# Mutating a helical minibinder against a DUF3060 protein

The starting design was a 70-residue minibinder that laid helices 1 and 3 across the strands and loops of its target, a DUF3060 domain-containing protein from the Brucella/Ochrobactrum group.

Target sequence: MLKIALLAGSLTLLAAPSSFADEQTIEGVGLGREITCTSGDVGIYGAENNVKLKGECGHVTIHGVSHTVTFENARKLSVSGTDNTVSGGATQNLIVEVSNNQVTATLKKGTDPSILEVSGAENIVNVKVDGPSQFDVSGANHQVTWSLAGGSAEPTISISGADNDVTKAE

Starting design: DFFKEFFDRVLEILKKYFGKDDDQYELYKEAEKKIKELVEKGPKSTKEFLEATKKIKEIFKELYLKKYKQ

Here is the predicted structure of the unmutated complex.
């Protein structure tokens, strides 16, 4: 007599049985995904993936070409490759390497000062600094723009290489 | 200085993600060869270095699109 007419078509695949600390991996070309973190790590690999990260992630790795990623919170965010666009959200440690990546985030200290590392060439990084922080910018032709959340100390900044622009926003 | 460090880091990254068990190892070796040729030519200025990084960008794009679109 009854039907189980479930229209719920939403295919929220699967995070559910996943272990709590395991890395969730998105790997391919042109994938679109929305991932809810529960303190776990996330890896995004390949090309042209579009990923939205919700919740609190551990280490987020974005590697490859032309990914578009948004995130809310990550303990550490590593961007390596070319032409990746990443925006969020807060992280304690941000690493941007290789070339032509564009990253926007809030650097928010945890137990230790937050860290920004930028290397390679022509990366564009915009950060809001919330708490003590250290910047290390090396390579060539990077554009790093930073601002302070109210009351935050200015970052300790190390710049090497050539034609790097590390500027406090007005 | 930072030229060589950059090229070495790029190779390290590619080797990490294309590991020995990747069945596309020949594609990685082709990319590695192209990058080593850029290092051997040895950019002598920031402008030459930036031109080399644009070639690396194209190598990355070709490599990852081929790896995952097969």

On helix 1, the binder's F2 and F6 covered small, nonpolar target residues, R9 paired with target E97, and I13 and Y17 rested on the strands. Helix 3 ran mostly along the loops, from binder T46 on target A162 to binder Y68 near target E27.

All structures and binding outcomes here were computed from models, and none was measured. Each variant was compared with the parent sequence, meaning the best design up to that point.

## Y17D

Binder Y17, on helix 1, lay against target Y45 and H63. Changing it to aspartate was predicted to strengthen binding greatly. D17 gave up Y45 but hydrogen-bonded to H63, while binder Y68 picked up the Y45 contact. A short hydrogen-bond acceptor probably suited the histidine better than a bulky ring did, even though binder Y64 and Y68 lost their hydrogen bonds. Y17D became part of the parent sequence.

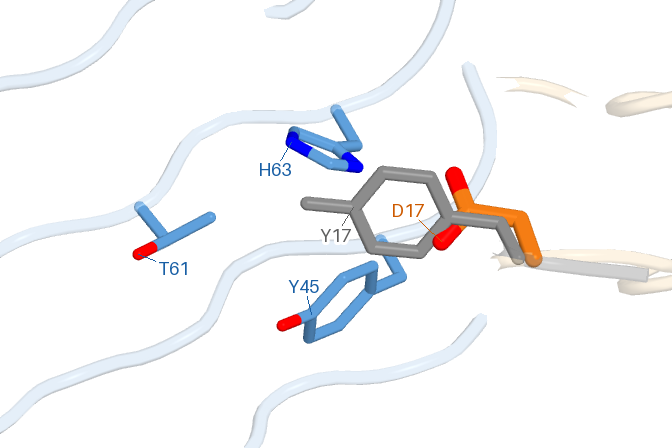
Y17D, with the old side chain in gray, the new one in orange, and target Y45, T61 and H63 in blue. Each close-up shows one of several predicted models, with close polar atoms joined by dashes; the text follows the consensus of the predictions, so the two can differ.

## Y64F

On helix 3, binder Y64 sat on target G46, H63, G64 and V65. With phenylalanine there, predicted affinity fell. The ring still touched the same residues, which suggests that the missing hydroxyl mattered, perhaps by offering a polar group near H63. The tyrosine stayed.

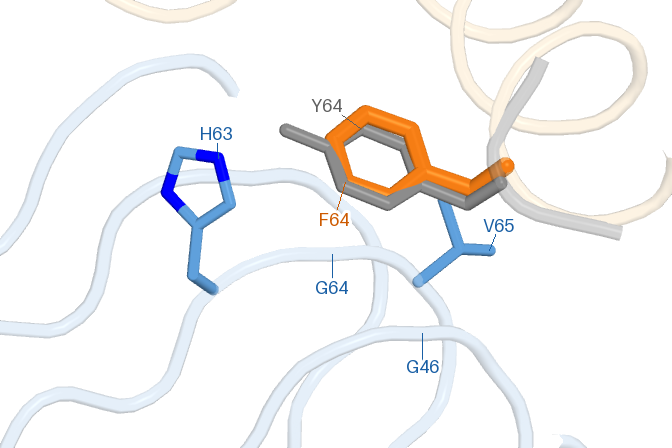
Y64F beside target G46, H63, G64 and V65.

## K57N

Binder K57, midway along helix 3, touched target T82 and formed a salt bridge with D83. The asparagine variant was predicted to bind more weakly and was dropped. N57 hydrogen-bonded to target T82 and S99, and binder K61 took over the pairing with D83. Apparently these did not make up for a long, positively charged side chain at 57.

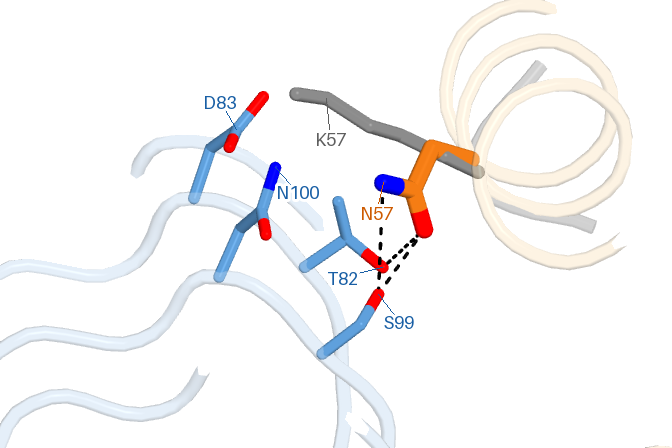
K57N with target T82, D83, S99 and N100.

## F49L

The ring of binder F49, early in helix 3, rested on target A140. Leucine was predicted to diminish binding sharply, so F49 was kept. L49 only grazed the alanine, and binder T46 came away from target A162. Because alanine protrudes so little, the binder probably has to supply the bulk that closes this gap.

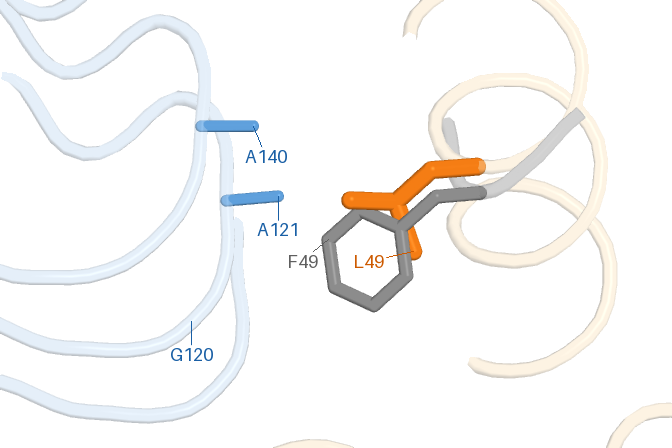
F49L facing target G120, A121 and A140.

## T46R

Binder T46, a turn earlier on the same helix, contacted target A162. Predicted affinity fell steeply with arginine, and the mutation was discarded. R46 kept the A162 contact and added a salt bridge to target D163, so the contacts do not explain the loss. A new charge pair is evidently no guarantee of a better interface.

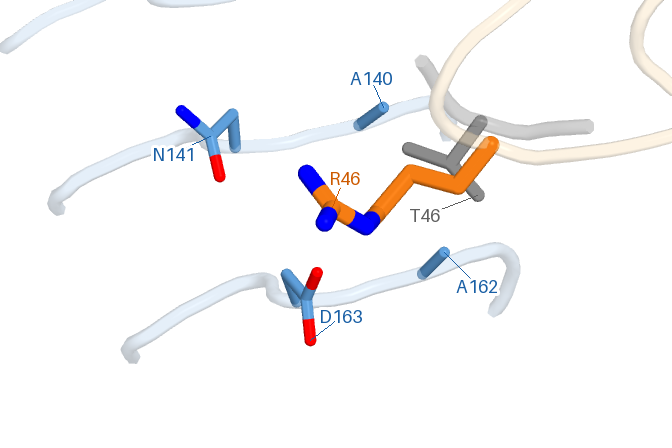
T46R near target A140, N141, A162 and D163.

## D17A

Alanine replaced binder D17, the hydrogen-bond partner of target H63. This variant was predicted to bind much more weakly. A17 hardly reached the histidine, and a restored hydrogen bond from binder Y64 to H63 did not compensate. The aspartate, which was retained, therefore seems to contribute through its carboxylate as well as its compact size.

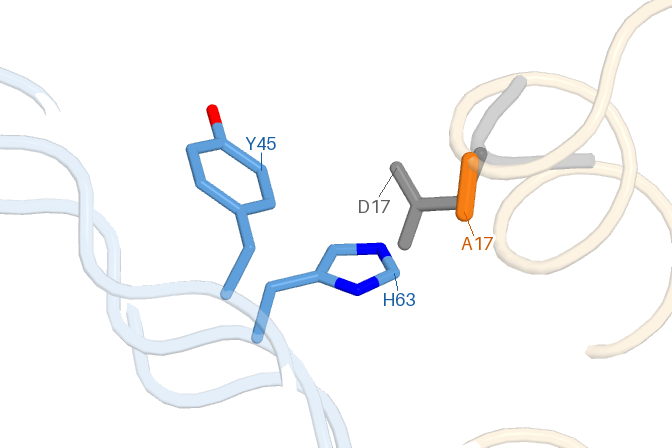
D17A next to target Y45 and H63.

## Y64R

Binder Y64, lying over target G46, H63, G64 and V65, was changed to arginine. This was predicted to weaken binding severely, and the parent sequence stood. The variant could not be placed reliably on the target, so its contacts are unknown. A flexible, charged chain may be a poor substitute for a flat ring over glycines.

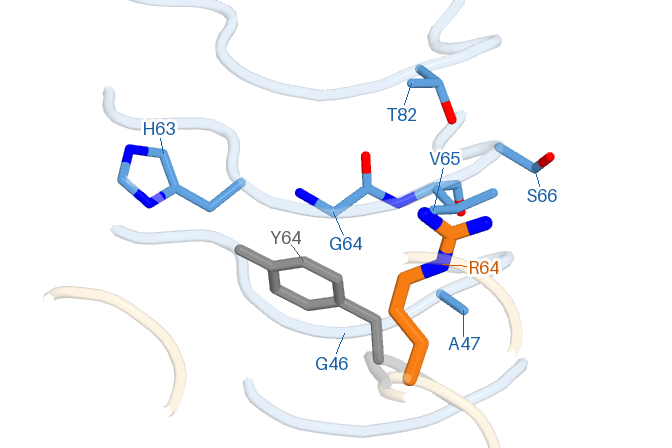
Y64R laid onto the parent's pose, with target residues including G46, H63, G64 and V65.

## Y64H

Histidine was tried in place of binder Y64, on the same patch of target G46, H63, G64 and V65. Predicted affinity dropped substantially. H64 held on to the glycines and valine but lost target H63. Its smaller, more polar ring probably covered this surface less well, and it was not adopted.

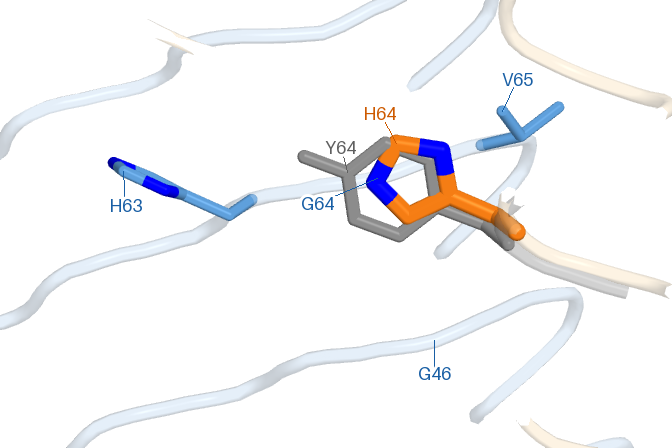
Y64H against target G46, H63, G64 and V65.

## F60L

Binder F60, on helix 3, contacted target G81, T82 and V98. The leucine variant was predicted to bind more tightly. L60 itself touched only T82, but binder K57 reached target N100, binder K61 paired with target D83, and binder F2 met target A162. Some packing was lost elsewhere, including against target E97. The smaller side chain may have let the helices settle more favorably. F60L joined Y17D in the parent sequence.

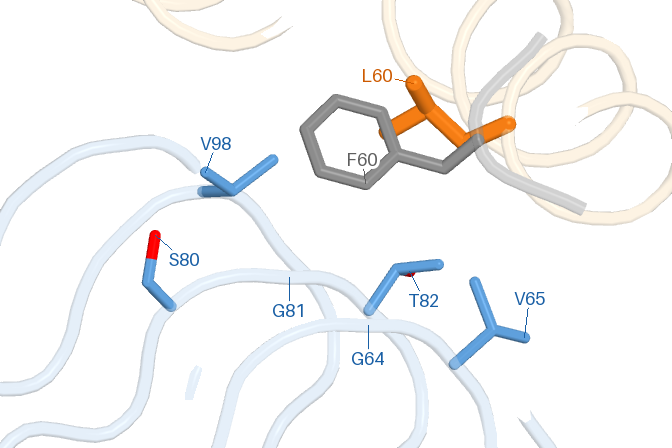
F60L among target residues including G81, T82 and V98.

## Y64F in the Y17D/F60L background

In the updated parent, binder Y64 hydrogen-bonded to target H63 and lay on G64 and V65. Phenylalanine was again predicted to weaken binding and was set aside. F64 touched target G46, H63, G64 and V65 but could not make the hydrogen bond. Broader packing apparently did not replace the hydroxyl.

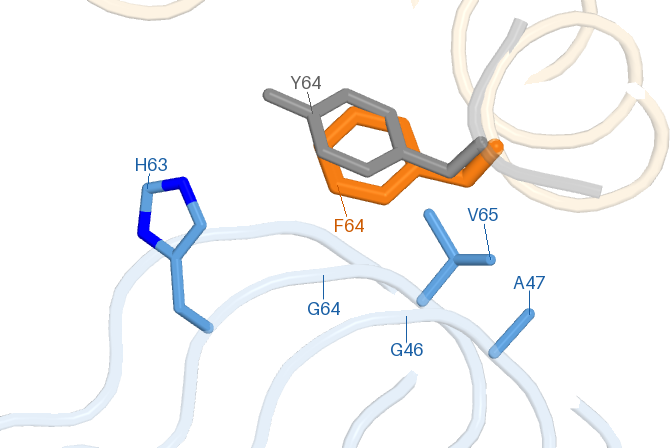
Y64F with target G46, A47, H63, G64 and V65.

## T53V

Binder T53, on helix 3, sat against target A121. Valine left predicted affinity essentially unchanged and kept that contact. The two side chains have nearly the same branched shape, so fit probably mattered more here than the hydroxyl. With nothing gained, threonine remained.

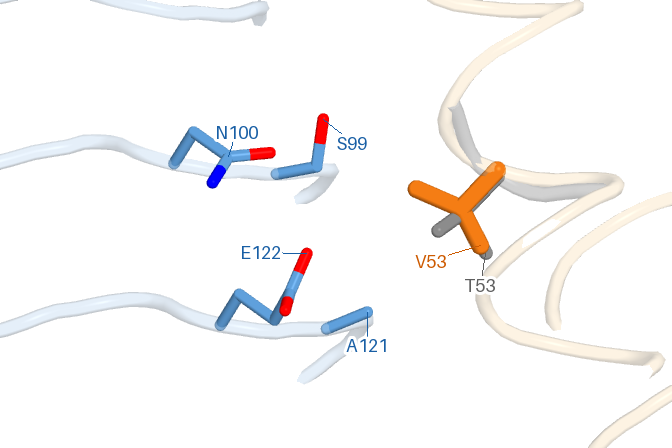
T53V near target S99, N100, A121 and E122.

## D17Y

Binder D17, still hydrogen-bonded to target H63, was returned to tyrosine with L60 in place. The reversion was predicted to diminish binding greatly. Y17 lay on target Y45 and H63 and hydrogen-bonded to E27, but no longer to H63. Binder F2, K57 and L65 also lost contacts, hinting that the large ring shifted the whole binder. D17 was kept.

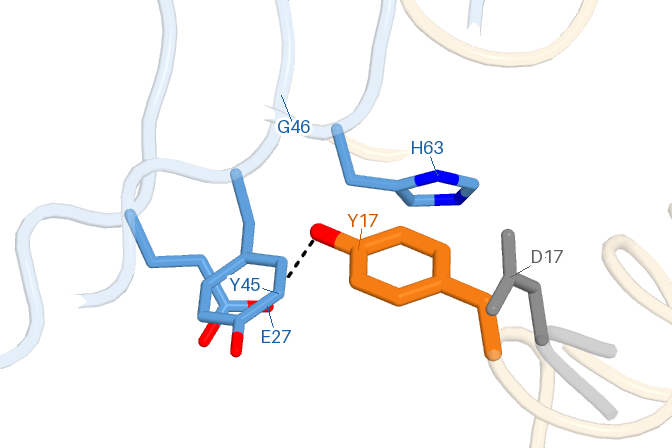
D17Y beside target E27, Y45, G46 and H63.

## I13K

On helix 1, binder I13 now only brushed target H63, S80, E97 and V98. With lysine there, the design was predicted to bind far more weakly, so isoleucine stayed. K13 touched target H63, hydrogen-bonded to S80 and formed a salt bridge with E97, while the binder lost its F2 contact with target A162 and its K57 contact with target N100. Stripping water from a charge so near binder R9 may have cost more than the new bonds returned.

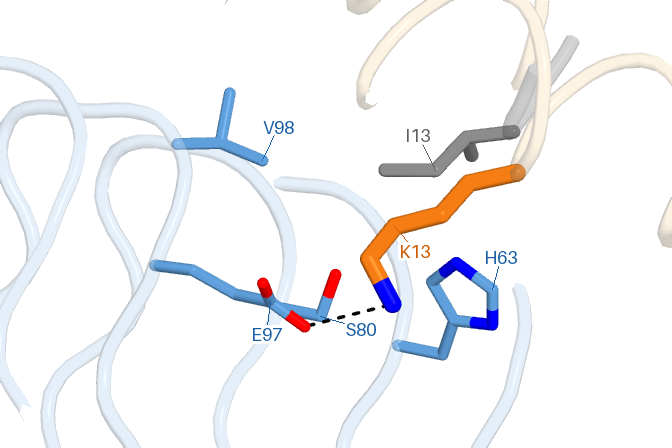
I13K facing target H63, S80, E97 and V98.

## Y64Q

Glutamine replaced binder Y64, which bonded to target H63 and covered G64 and V65. Predicted affinity fell sharply, and the variant went no further. Q64 touched target G46 and G64 but lost both H63 and V65. A polar tip seems insufficient without a rigid ring to position it.

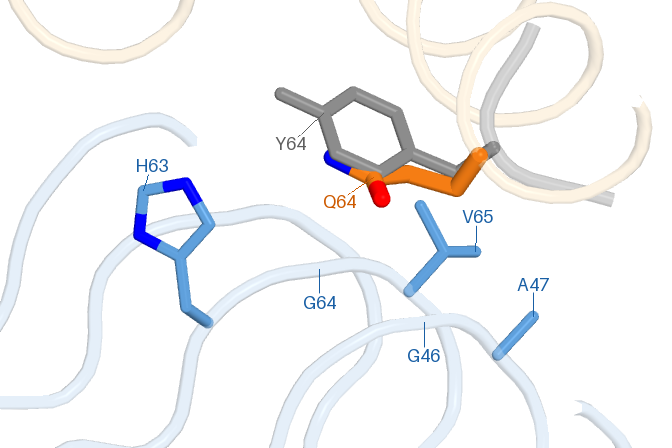
Y64Q over target G46, A47, H63, G64 and V65.

## Y64V

Binder Y64, the partner of target H63, G64 and V65, was next changed to valine. This was predicted to weaken binding greatly, leaving the parent sequence as it was. V64 contacted target G46, A47 and V65 but missed H63 and G64, and binder D17 also lost its packing against H63. Valine was probably too short to span the patch.

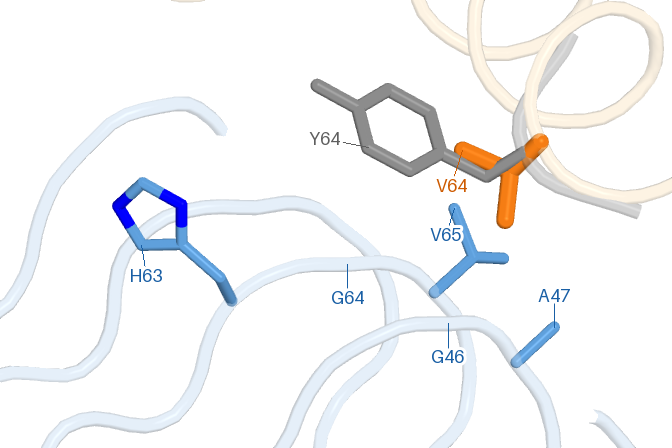
Y64V alongside target G46, A47, H63, G64 and V65.

## K57Y

Binder K57 by now touched target T82 and N100 as well as pairing with D83. The tyrosine variant was predicted to bind much more weakly and was rejected. Y57 kept T82 and hydrogen-bonded to D83, but the salt bridges from binder positions 57 and 61 disappeared. Leaving that acidic residue without a positive partner was the likely cost.

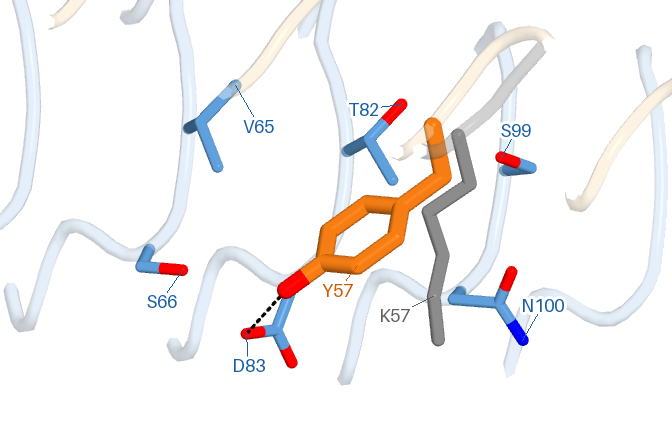
K57Y among target residues including T82, D83 and N100.

## K57T

Threonine was also tried at binder K57, opposite target T82, D83 and N100. Predicted affinity fell by a wide margin. T57 touched T82 and hydrogen-bonded to target S99 and N100, but lost D83. As with asparagine, neutral hydrogen bonds appeared unable to replace the reach and charge of lysine, which was retained.

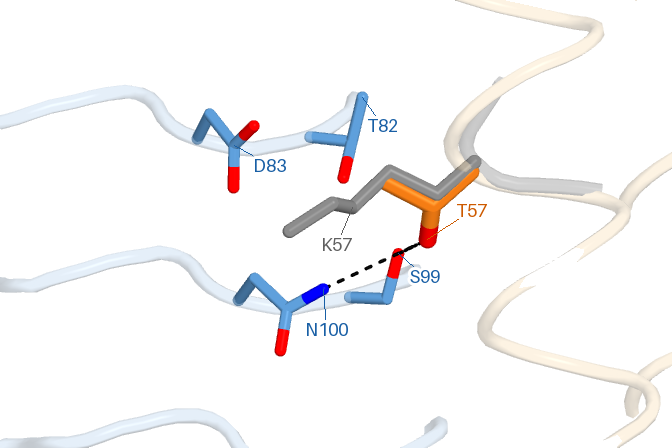
K57T beside target T82, D83, S99 and N100.

## F2T

At the start of helix 1, binder F2 spread over target G139, A140, G161 and A162. Threonine was predicted to bind about equally well. T2 kept the glycine contacts and lost the alanines, suggesting that the ring added little at this edge of the interface. The parent sequence kept F2.

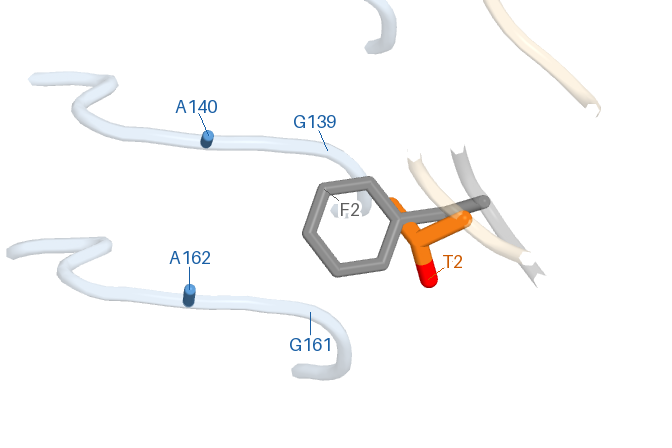
F2T over target G139, A140, G161 and A162.

## F6M

One turn along, binder F6 rested on target V98 and G120. Methionine was predicted to diminish binding and was not carried forward. M6 touched only G120, although binder V10 moved into contact with target V98. The rigid ring probably bridged the valine and glycine better than a flexible chain could.

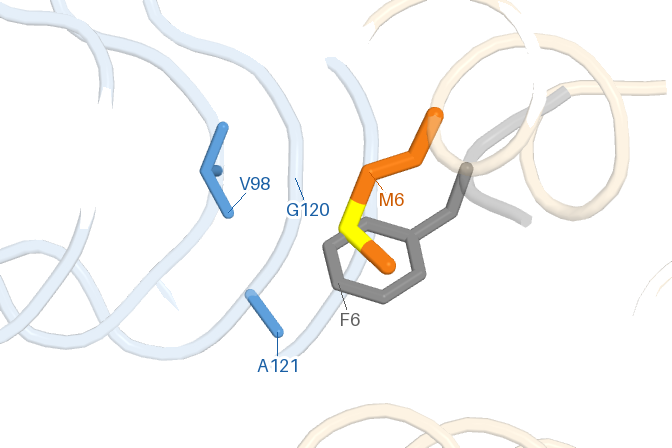
F6M near target V98, G120 and A121.

## The resulting design

The best design overall was Y17D/F60L. It was predicted to bind far more tightly than the starting design, and its interface was modelled with confidence.

Final sequence: DFFKEFFDRVLEILKKDFGKDDDQYELYKEAEKKIKELVEKGPKSTKEFLEATKKIKEILKELYLKKYKQ

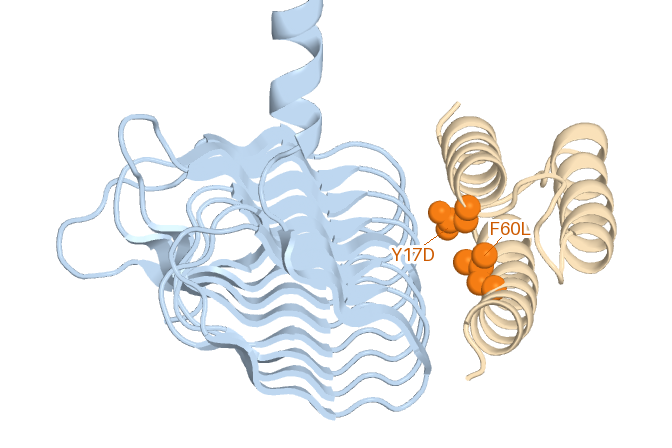
The final complex, with the target in pale blue, the binder in pale orange, and the Y17D/F60L side chains as orange spheres.

## What this target wants from a binder

The predictions favor specific polar partners for target H63 and D83. Around H63, they favor aspartate at binder position 17 and tyrosine at 64, where both ring and hydroxyl appear to count. Opposite D83, they favor lysine at binder position 57, with K61 pairing alongside it in the final model.

Over the target's glycine- and alanine-rich loops, the models prefer phenylalanine at binder positions 49 and 6, probably for its reach and flat face. Position 60 did better with the smaller leucine, while position 2 tolerated threonine and 53 tolerated valine.

The predictions argue against tyrosine or alanine at binder position 17, neutral residues at 57, and replacing Y64. They also disfavor lysine at 13 and arginine at 46. Each of those formed a salt bridge to the target while predicted affinity fell sharply, so a nearby acidic residue is not reason enough to add a positive charge.